Scientist: The target is an HTH araC/xylS-type domain-containing protein from Pectobacterium.

Target sequence: MVATLRRRLSAEQTRFDVLLLETRMQHAMMLVQTTSWSMQRLAEACGYKSSARFSEQFKNRFGCSPTKIR

Starting antibody Fv, numbered sequentially along each chain: VH: EVQLVESGGGLVQPGGSLRLSCAASGFTDSEFNMHWVRQAPGQGLEWVAYINLYFNFKSYADSVKGRFTISADTSKNTAYLQMNSLRAEDTAVYYCARERFGLLNPKGNWRLDYWGQGTLVTVSS VL: DIQMTQSPSSLSASVGDRVTITCRASQSIGDYLAWYQQKPGKAPKLLIYSADYLQSGVPSRFSGSRSGTDFTLTISSLQPEDFATYYCQQAHVDTDFFTFGQGTKVEIK

A model of the two together, with the target as the first chain:
């Protein structure tokens, strides 16, 4: 039953990854609302190498880019 | 089961105002954007504006900025488009459409998956 | 400012033909492009999202593809009900603007 266990582990990793992303996006929202940091600085603080990737994930979570919050 | 119904279209003189409504029903989640898209007679589709119903954030096309205001009443699941200083080039069928977003299936985001049937606005002397 | 250049503006084809419609973005938009079909007097209908994902209920003769900033809608075997105008649509992550291509009218010979 190794295949069944691997499917269960993959599903748990997916759930964990989504929870981490949710936590990171809530932190991003707080920083967007409380700072005047550039998009690149916000991205770096949230663990992203590029502001484009950061903005994409932010928009996936909140339905708008970070610049619309400000 | 999702349904969008536009209303409020009609004939108006240049410089006049009109308010469109988009009533939504059948939604099972609260995290989506509502869009207005217009189509002038014999022309293509033109995006007008959206509102994020959860956070009340708004974006407008440059062609309408300063003249149109999008708003929402979440207790009625209704979006509105207040159109002021209307011009002949604003003559169009106005559609409302839903944009889905979320973290669980991001490939399905940023698409207009449900559309109303449209309401006609005619700006003429 | 992202421009979407859709081509051709119109085409005529026979039932059974393979039809290809192209959209080019003026800058990178990733995979966030959708295709819509609109028949006269009707609201647009979503066909393809995320460049190449088929919307539920859409016939498998429709497909999408991406190469860089070029996006293609293909109808593998044109049917009489595919007479319509087709639009691409993008949403760029950083701008919160949505832009449609100019449309491609497909006429059946």
């Amino acid at each position: 039953m190794v295949a069944t266990l691997r499917r269960r582990l993959s599903a748990e990793q997916t759930r964990f990854d989504v929870l981490l992303l949710e936590t990171r996006m809530q932190h991003a929202m707080m920083l967007v609302q409380t700072t005047s940091w550039s998009m690149q600085r916000l991205a770096e603080a949230c663990g992203y190498k590029s502001s484009a990737r950061f903005s994409e994930q932010f928009k996936n979570r909140f339905g708008c880019s970070p610049t619309k919050i400000r | 089961e999702v349904q969008l119904v536009e209303s409020g279209g009609g004939l108006v003189q240049p410089g006049g105002s009109l308010r469109l409504s988009c009533a939504a029903s059948g939604f099972t989640d609260s995290e989506f954007n509502m869009h207005w898209v217009r189509q002038a007679p014999g022309q293509g589709l033109e995006w007008v504006a959206y509102i994020n119903l959860y956070f009340n954030f708004k974006s407008y096309a440059d062609s309408v900025k300063g003249r149109f205001t999008i708003s929402a009443d979440t207790s009625k699941n209704t979006a509105y488009l207040q159109m002021n200083s209307l011009r002949a080039e604003d003559t169009a069928v106005y559609y409302c459409a839903r944009e889905r977003f979320g973290l669980l299936n991001p490939k399905g985001n940023w698409r207009l998956d449900y559309w109303g049937q449209g309401t006609l606005v005619t700006v003429s002397s | 400012d992202i421009q979407m250049t859709q081509s051709p503006s119109s085409l005529s084809a026979s039932v059974g033909d393979r039809v290809t419609i192209t959209c080019r973005a003026s800058q990178s938009i990733g995979d966030y492009l959708a295709w819509y079909q609109q028949k006269p007097g009707k609201a647009p209908k979503l066909l393809i999202y995320s460049a190449d994902y088929l919307q539920s209920g859409v016939p498998s003769r429709f497909s999408g593809s991406r190469s860089g900033t070029d996006f293609t809608l293909t109808i593998s075997s044109l049917q009489p009900e595919d007479f319509a105008t087709y639009y691409c649509q993008q949403a760029h992550v950083d701008t919160d603007f949505f832009t449609f291509g100019q449309g491609t009218k497909v006429e059946i010979k």

Every structure and outcome here is a computed prediction, with no experiment behind it.

Are heavy-chain K to E at position 58 and G to Y at position 102 expected to increase affinity?

Colleague: No, a decrease is expected. Heavy-chain K58 only grazes target K68, while G102 forms a backbone-to-backbone hydrogen bond with target N60. Tyrosine might crowd that close approach, but the variant cannot be placed reliably, so the cause is uncertain.

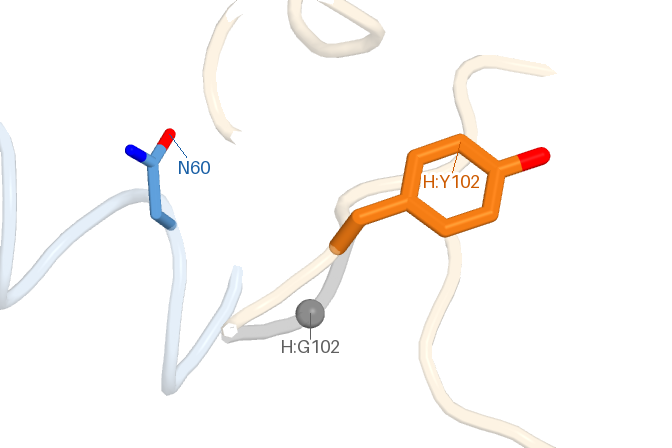
Heavy-chain G to Y at position 102 beside target N60, with the old side chain gray, the new one orange and the target blue. Each close-up shows one of several predicted models, with close polar atoms joined by dashes; the discussion ignores those that don't recur across predictions.

Scientist: Would light-chain D to E at position 94 and T to V at position 95 be worth keeping?

Colleague: Yes, predicted binding improves, and this becomes the running best. Both original CDR-L3 residues merely skim the target. Now the longer E94 rests against target A52, and V95 makes a backbone hydrogen bond with target K59. Heavy-chain K58 gains a backbone hydrogen bond with target K68, and W110 reaches target N60. These gains may outweigh the lost salt bridge between light-chain D96 and target K59.

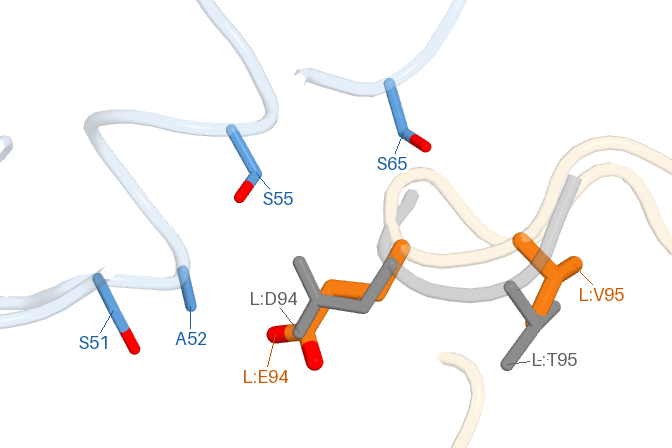
Light-chain D to E at position 94 and T to V at position 95, near target S51, A52, S55 and S65.

Scientist: Do heavy-chain N to Q at position 33, Y to N at position 50 and F to Y at position 101 make the binder less effective?

Colleague: Yes, it is predicted to be less effective. Heavy-chain N33 and Y50 hydrogen-bond to the target's G63 backbone, and F101 covers target R61, F62 and G63. Changing side-chain reach may upset those bonds, though the variant has no dependable model to check.

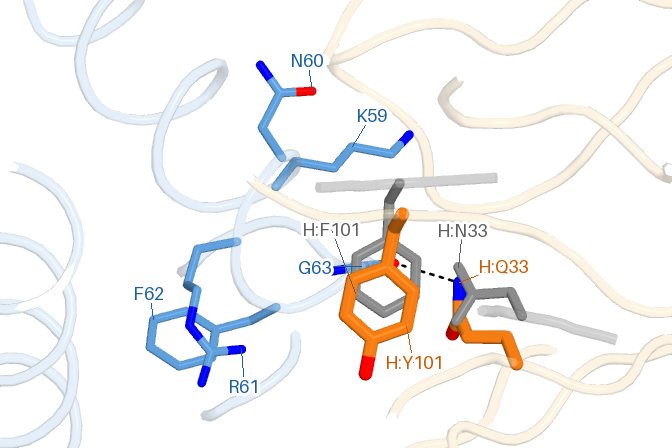
Heavy-chain F to Y at position 101 and N to Q at position 33, beside target K59 through G63.

Scientist: Say we introduce heavy-chain R to Y at position 100 and light-chain H to A at position 92. Gain, loss or no real change?

Colleague: A predicted loss, with the variant's placement unresolved. Heavy-chain R100 has no consistent target contact, and light-chain H92 bonds to target K59 through backbone, which alanine also offers. The contacts don't explain this result.

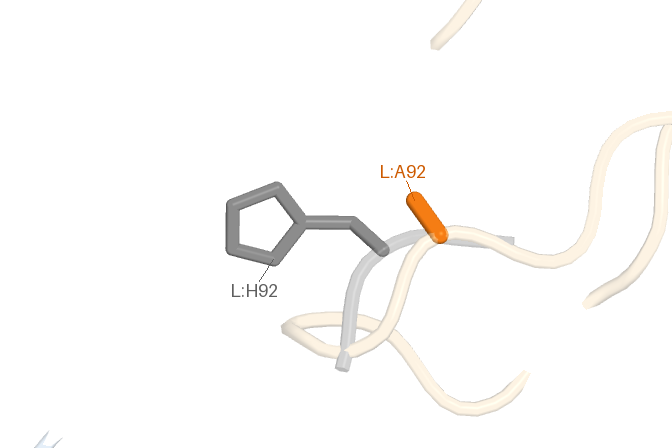
Light-chain H to A at position 92, with no target residue close enough to draw.

Scientist: How does a variant fare with heavy-chain G to E at position 102 and L to K at position 103, plus light-chain E to G at position 94?

Colleague: Far worse than the running best, by prediction, and no trustworthy arrangement emerges. Heavy-chain L103 lies against target V18, L21, E22, N60 and R61. Charges there and at neighboring position 102 may suit this partly hydrophobic patch poorly. Light-chain G94 also lacks a side chain to reach target A52.

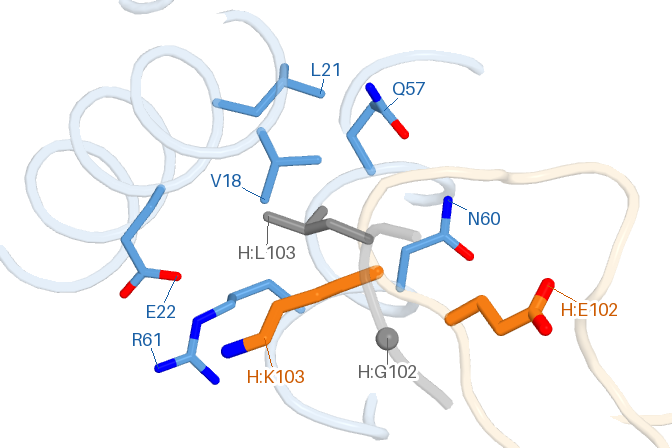
Heavy-chain L to K at position 103 and G to E at position 102, overlaid on the earlier pose near target V18, L21, E22, N60 and R61.

Scientist: Should we expect higher affinity from heavy-chain N to L at position 52 and N to T at position 109, with light-chain D to H at position 96?

Colleague: No, a large decrease is expected. All three originals form hydrogen bonds: heavy-chain N52 with the target's F62 backbone, N109 with target N60, and light-chain D96 with target S65. Leucine's side chain cannot do that, and the others change the geometry. That is a plausible cause, but the new binding mode is uncertain.

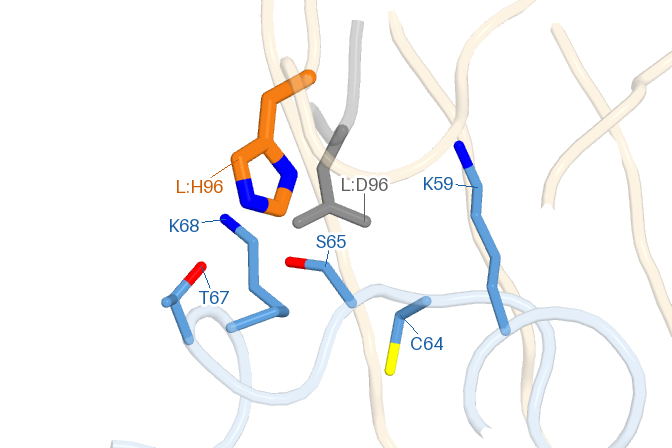
Light-chain D to H at position 96, overlaid on the earlier pose near target K59, C64, S65 and K68.

Scientist: Is it worth adopting heavy-chain N to G at position 56 and F to L at position 57, with light-chain Y to W at position 32?

Colleague: No, modelled binding declines. Heavy-chain F57 sits against target M29, C64 and I69, while N56 makes no lasting contact. Light-chain Y32 touches and hydrogen-bonds to target E56. Without a credible model of the variant, no single mutation can be blamed.

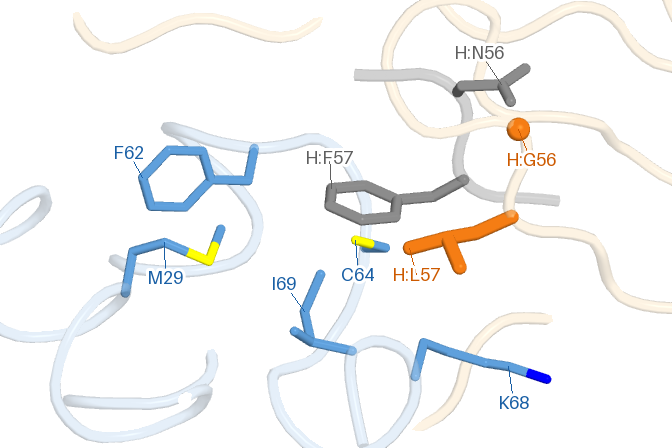
Heavy-chain F to L at position 57 and N to G at position 56, near target M29, F62, C64, K68 and I69.

Scientist: Does binding suffer with heavy-chain G to L at position 102, plus light-chain Y to F at position 32 and D to S at position 96?

Colleague: Yes, heavily, according to the prediction. Light-chain F32 lacks tyrosine's hydroxyl for bonding to target E56, S96 may fall short of target S65, and heavy-chain L102 adds bulk beside target N60. These are inferences, since the variant's position is poorly defined.

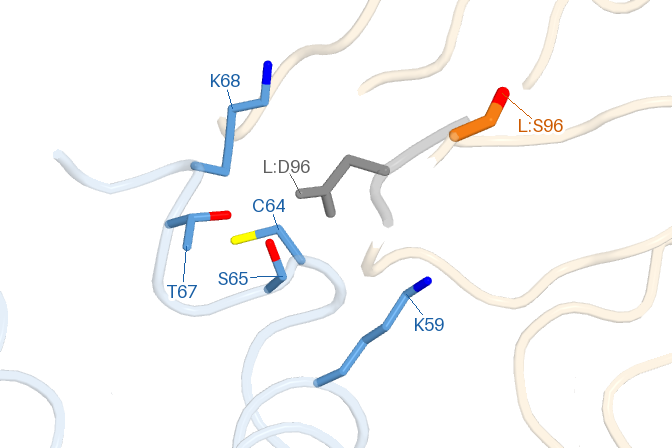
Light-chain D to S at position 96, overlaid on the earlier pose near target K59, C64, S65 and K68.

Scientist: Suppose we make heavy-chain Y to L at position 54 and F to L at position 57, with light-chain V to A at position 93. Gain, loss or neither?

Colleague: A large predicted gain, giving a new running best. Heavy-chain L54 meets target F62, a natural hydrophobic partner, where tyrosine had no stable contact. L57 shifts to target K68, while F55 engages target M29 and I69, and N52 adds a bond to the target's G63 backbone. Light-chain A93 touches target S55 as well as E56, although D96 leaves target C64. Smaller side chains may allow closer seating. L57 also appeared in a losing variant, so its companions matter.

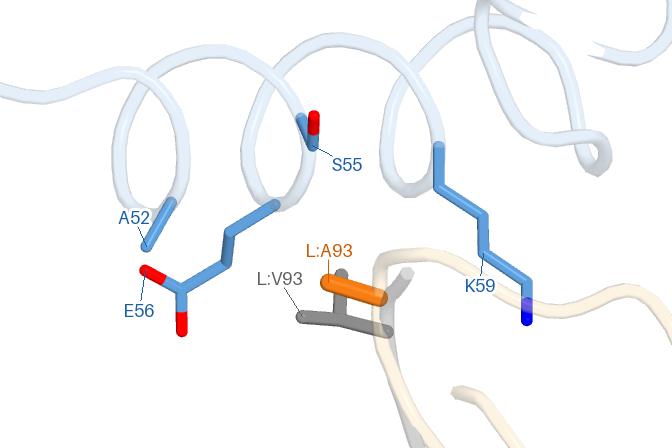
Light-chain V to A at position 93, near target A52, S55, E56 and K59.

Scientist: How do heavy-chain S to D at position 59 and L to F at position 104, with light-chain Y to S at position 32, compare with the running best?

Colleague: They fare worse in the prediction. Heavy-chain D59 gains a salt bridge with target K68, and F104 presses against target T14 and V18, which leucine only brushed. But the short light-chain S32 loses target E56, and heavy-chain W110 loses its hydrogen bond to target N60. The new contacts apparently don't compensate.

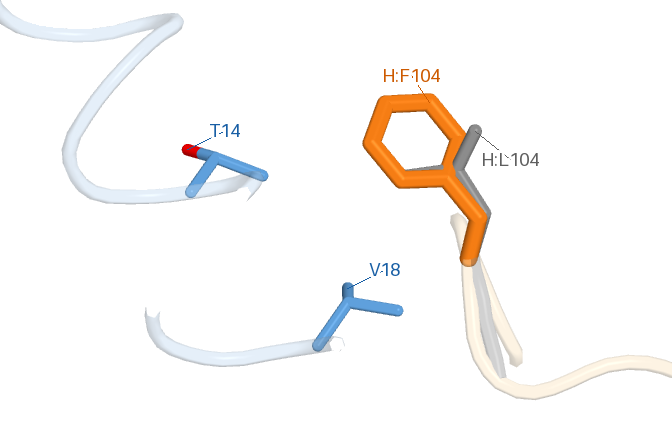
Heavy-chain L to F at position 104, beside target T14 and V18.

Scientist: Are heavy-chain Y to D at position 50 and G to A at position 102 expected to raise affinity?

Colleague: No, a steep drop is expected. Heavy-chain D50 gives up tyrosine's faint contact with target G63 and C64. A102 keeps the backbone bond to target N60, though L103 slips off that residue, and some contacts are gained elsewhere. Placing a charge at position 50 might be costly, but the contacts don't account for so large a drop.

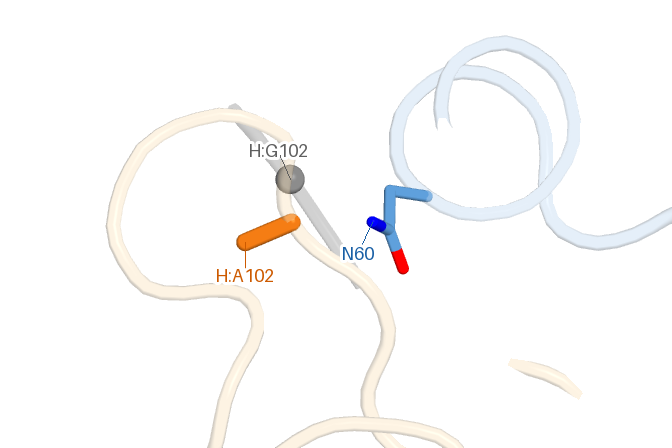
Heavy-chain G to A at position 102, beside target N60.

Scientist: Would we keep heavy-chain E to Y at position 31 and W to L at position 110, with light-chain A to T at position 93?

Colleague: No, predicted binding declines sharply. Heavy-chain Y31 cannot replace glutamate's salt bridge with target R61. W110 spans target E56, K59 and N60 and hydrogen-bonds to N60, whereas leucine retains only K59. Light-chain T93 keeps alanine's contacts, so the heavy-chain mutations look likelier culprits.

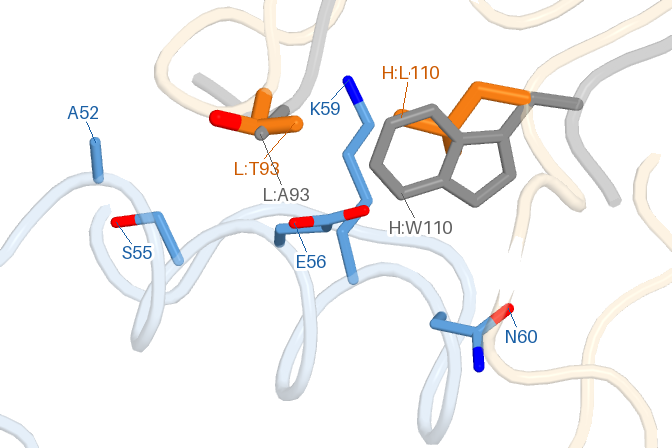
Light-chain A to T at position 93 and heavy-chain W to L at position 110, near target S55, E56, K59 and N60.

Scientist: Is the binder less effective with heavy-chain L to V at position 57, L to I at position 103 and K to H at position 107?

Colleague: Yes, less effective as modelled. Heavy-chain V57 touches target C64 and K68, and position 107 stays unengaged. I103, however, loses leucine's hold on target L21, E22, N60 and R61, suggesting that branching near the backbone fits poorly there. Heavy-chain L54 also loses target F62, and K58 and W110 lose hydrogen bonds.

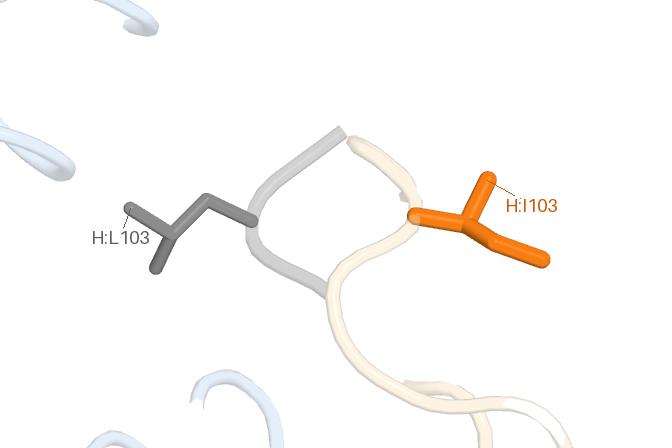
Heavy-chain L to I at position 103, with the old binder overlaid on the new pose and no target residue close enough to draw.

Scientist: Say we put in heavy-chain F to W at position 55 and W to Q at position 110. Gain, loss or no real change?

Colleague: A large computed loss. Heavy-chain W55 covers the same target M29, F62 and I69 as phenylalanine. Q110, like leucine before it, keeps only target K59. This suggests that position needs tryptophan's broad ring and hydrogen-bond donor together.

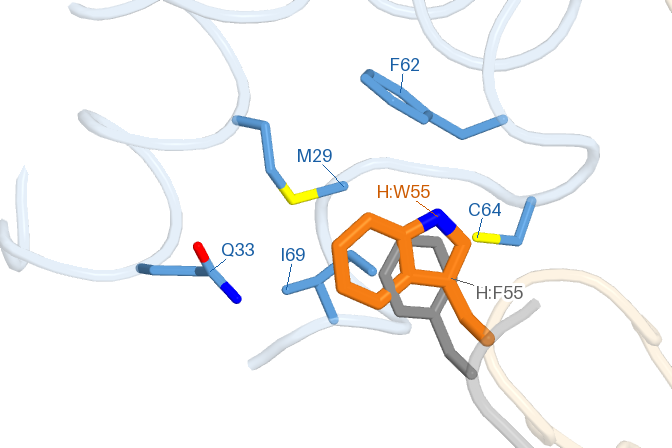
Heavy-chain F to W at position 55, near target M29, F62, C64 and I69.

Scientist: How does the variant with heavy-chain Y to M at position 50, F to L at position 101 and L to M at position 103 fare?

Colleague: Far worse, the prediction says, with no convincing placement. Heavy-chain Y50 is only marginally engaged, but F101 and L103 together cover target L21, E22 and N60 through G63. The replacements remain hydrophobic, so shape may matter as much as greasiness.

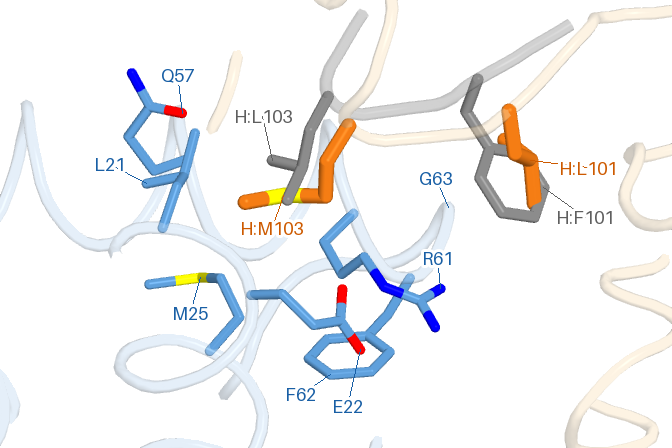
Heavy-chain L to M at position 103 and F to L at position 101, near target L21, E22, R61, F62 and G63.

Scientist: Is an affinity increase expected from heavy-chain Y to W at position 50 and F to L at position 55, with light-chain Y to W at position 32?

Colleague: Yes, an increase is expected, making this the running best. The larger heavy-chain W50 settles against target C64, which tyrosine only grazed. Light-chain W32, previously part of a losing variant, preserves the contact and hydrogen bond with target E56. Heavy-chain L55 loosens from target M29, F62 and I69, and N52 loses its bond to target G63. W50 may supply the gain, but no variant isolates it.

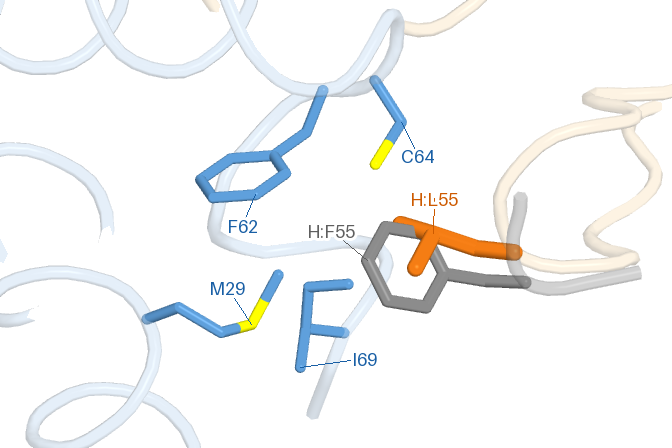
Heavy-chain F to L at position 55, near target M29, F62, C64 and I69.

Scientist: Which design is best overall?

Colleague: That one, carrying heavy-chain W50, L54, L55 and L57 and light-chain W32, A93, E94 and V95. It is predicted to bind far better than the start, with moderate confidence in its interface.

Final sequence: VH: EVQLVESGGGLVQPGGSLRLSCAASGFTDSEFNMHWVRQAPGQGLEWVAWINLLLNLKSYADSVKGRFTISADTSKNTAYLQMNSLRAEDTAVYYCARERFGLLNPKGNWRLDYWGQGTLVTVSS VL: DIQMTQSPSSLSASVGDRVTITCRASQSIGDWLAWYQQKPGKAPKLLIYSADYLQSGVPSRFSGSRSGTDFTLTISSLQPEDFATYYCQQAHAEVDFFTFGQGTKVEIK

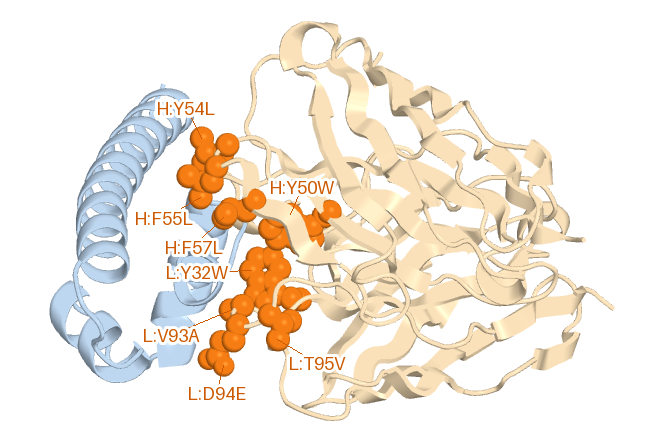
The final complex, with the target pale blue, the binder pale orange and side chains that differ from the start as orange spheres.

Scientist: What does this target want from a binder?

Colleague: The predictions favor a close fit along target E56 through S65. In CDR-H3, that means aromatic F101, tiny G102, leucine at 103, hydrogen-bonding N109 and broad W110. Heavy-chain E31 supplies a negative charge for target R61, while N33 and N52 bond to target backbone. Heavy-chain W50, L54 and L57 offer hydrophobic surface around target F62, C64 and K68.

On the light chain, they favor a hydrogen-bonding aromatic at 32 for target E56, a small residue at 93, backbone bonds from 92 and 95 to target K59, and aspartate at 96 for target S65.

They argue against enlarging heavy-chain G102, reshaping F101 or L103, shrinking W110, or sacrificing established hydrogen bonds for peripheral contacts. Since every variant combines mutations, these preferences are inferred rather than isolated.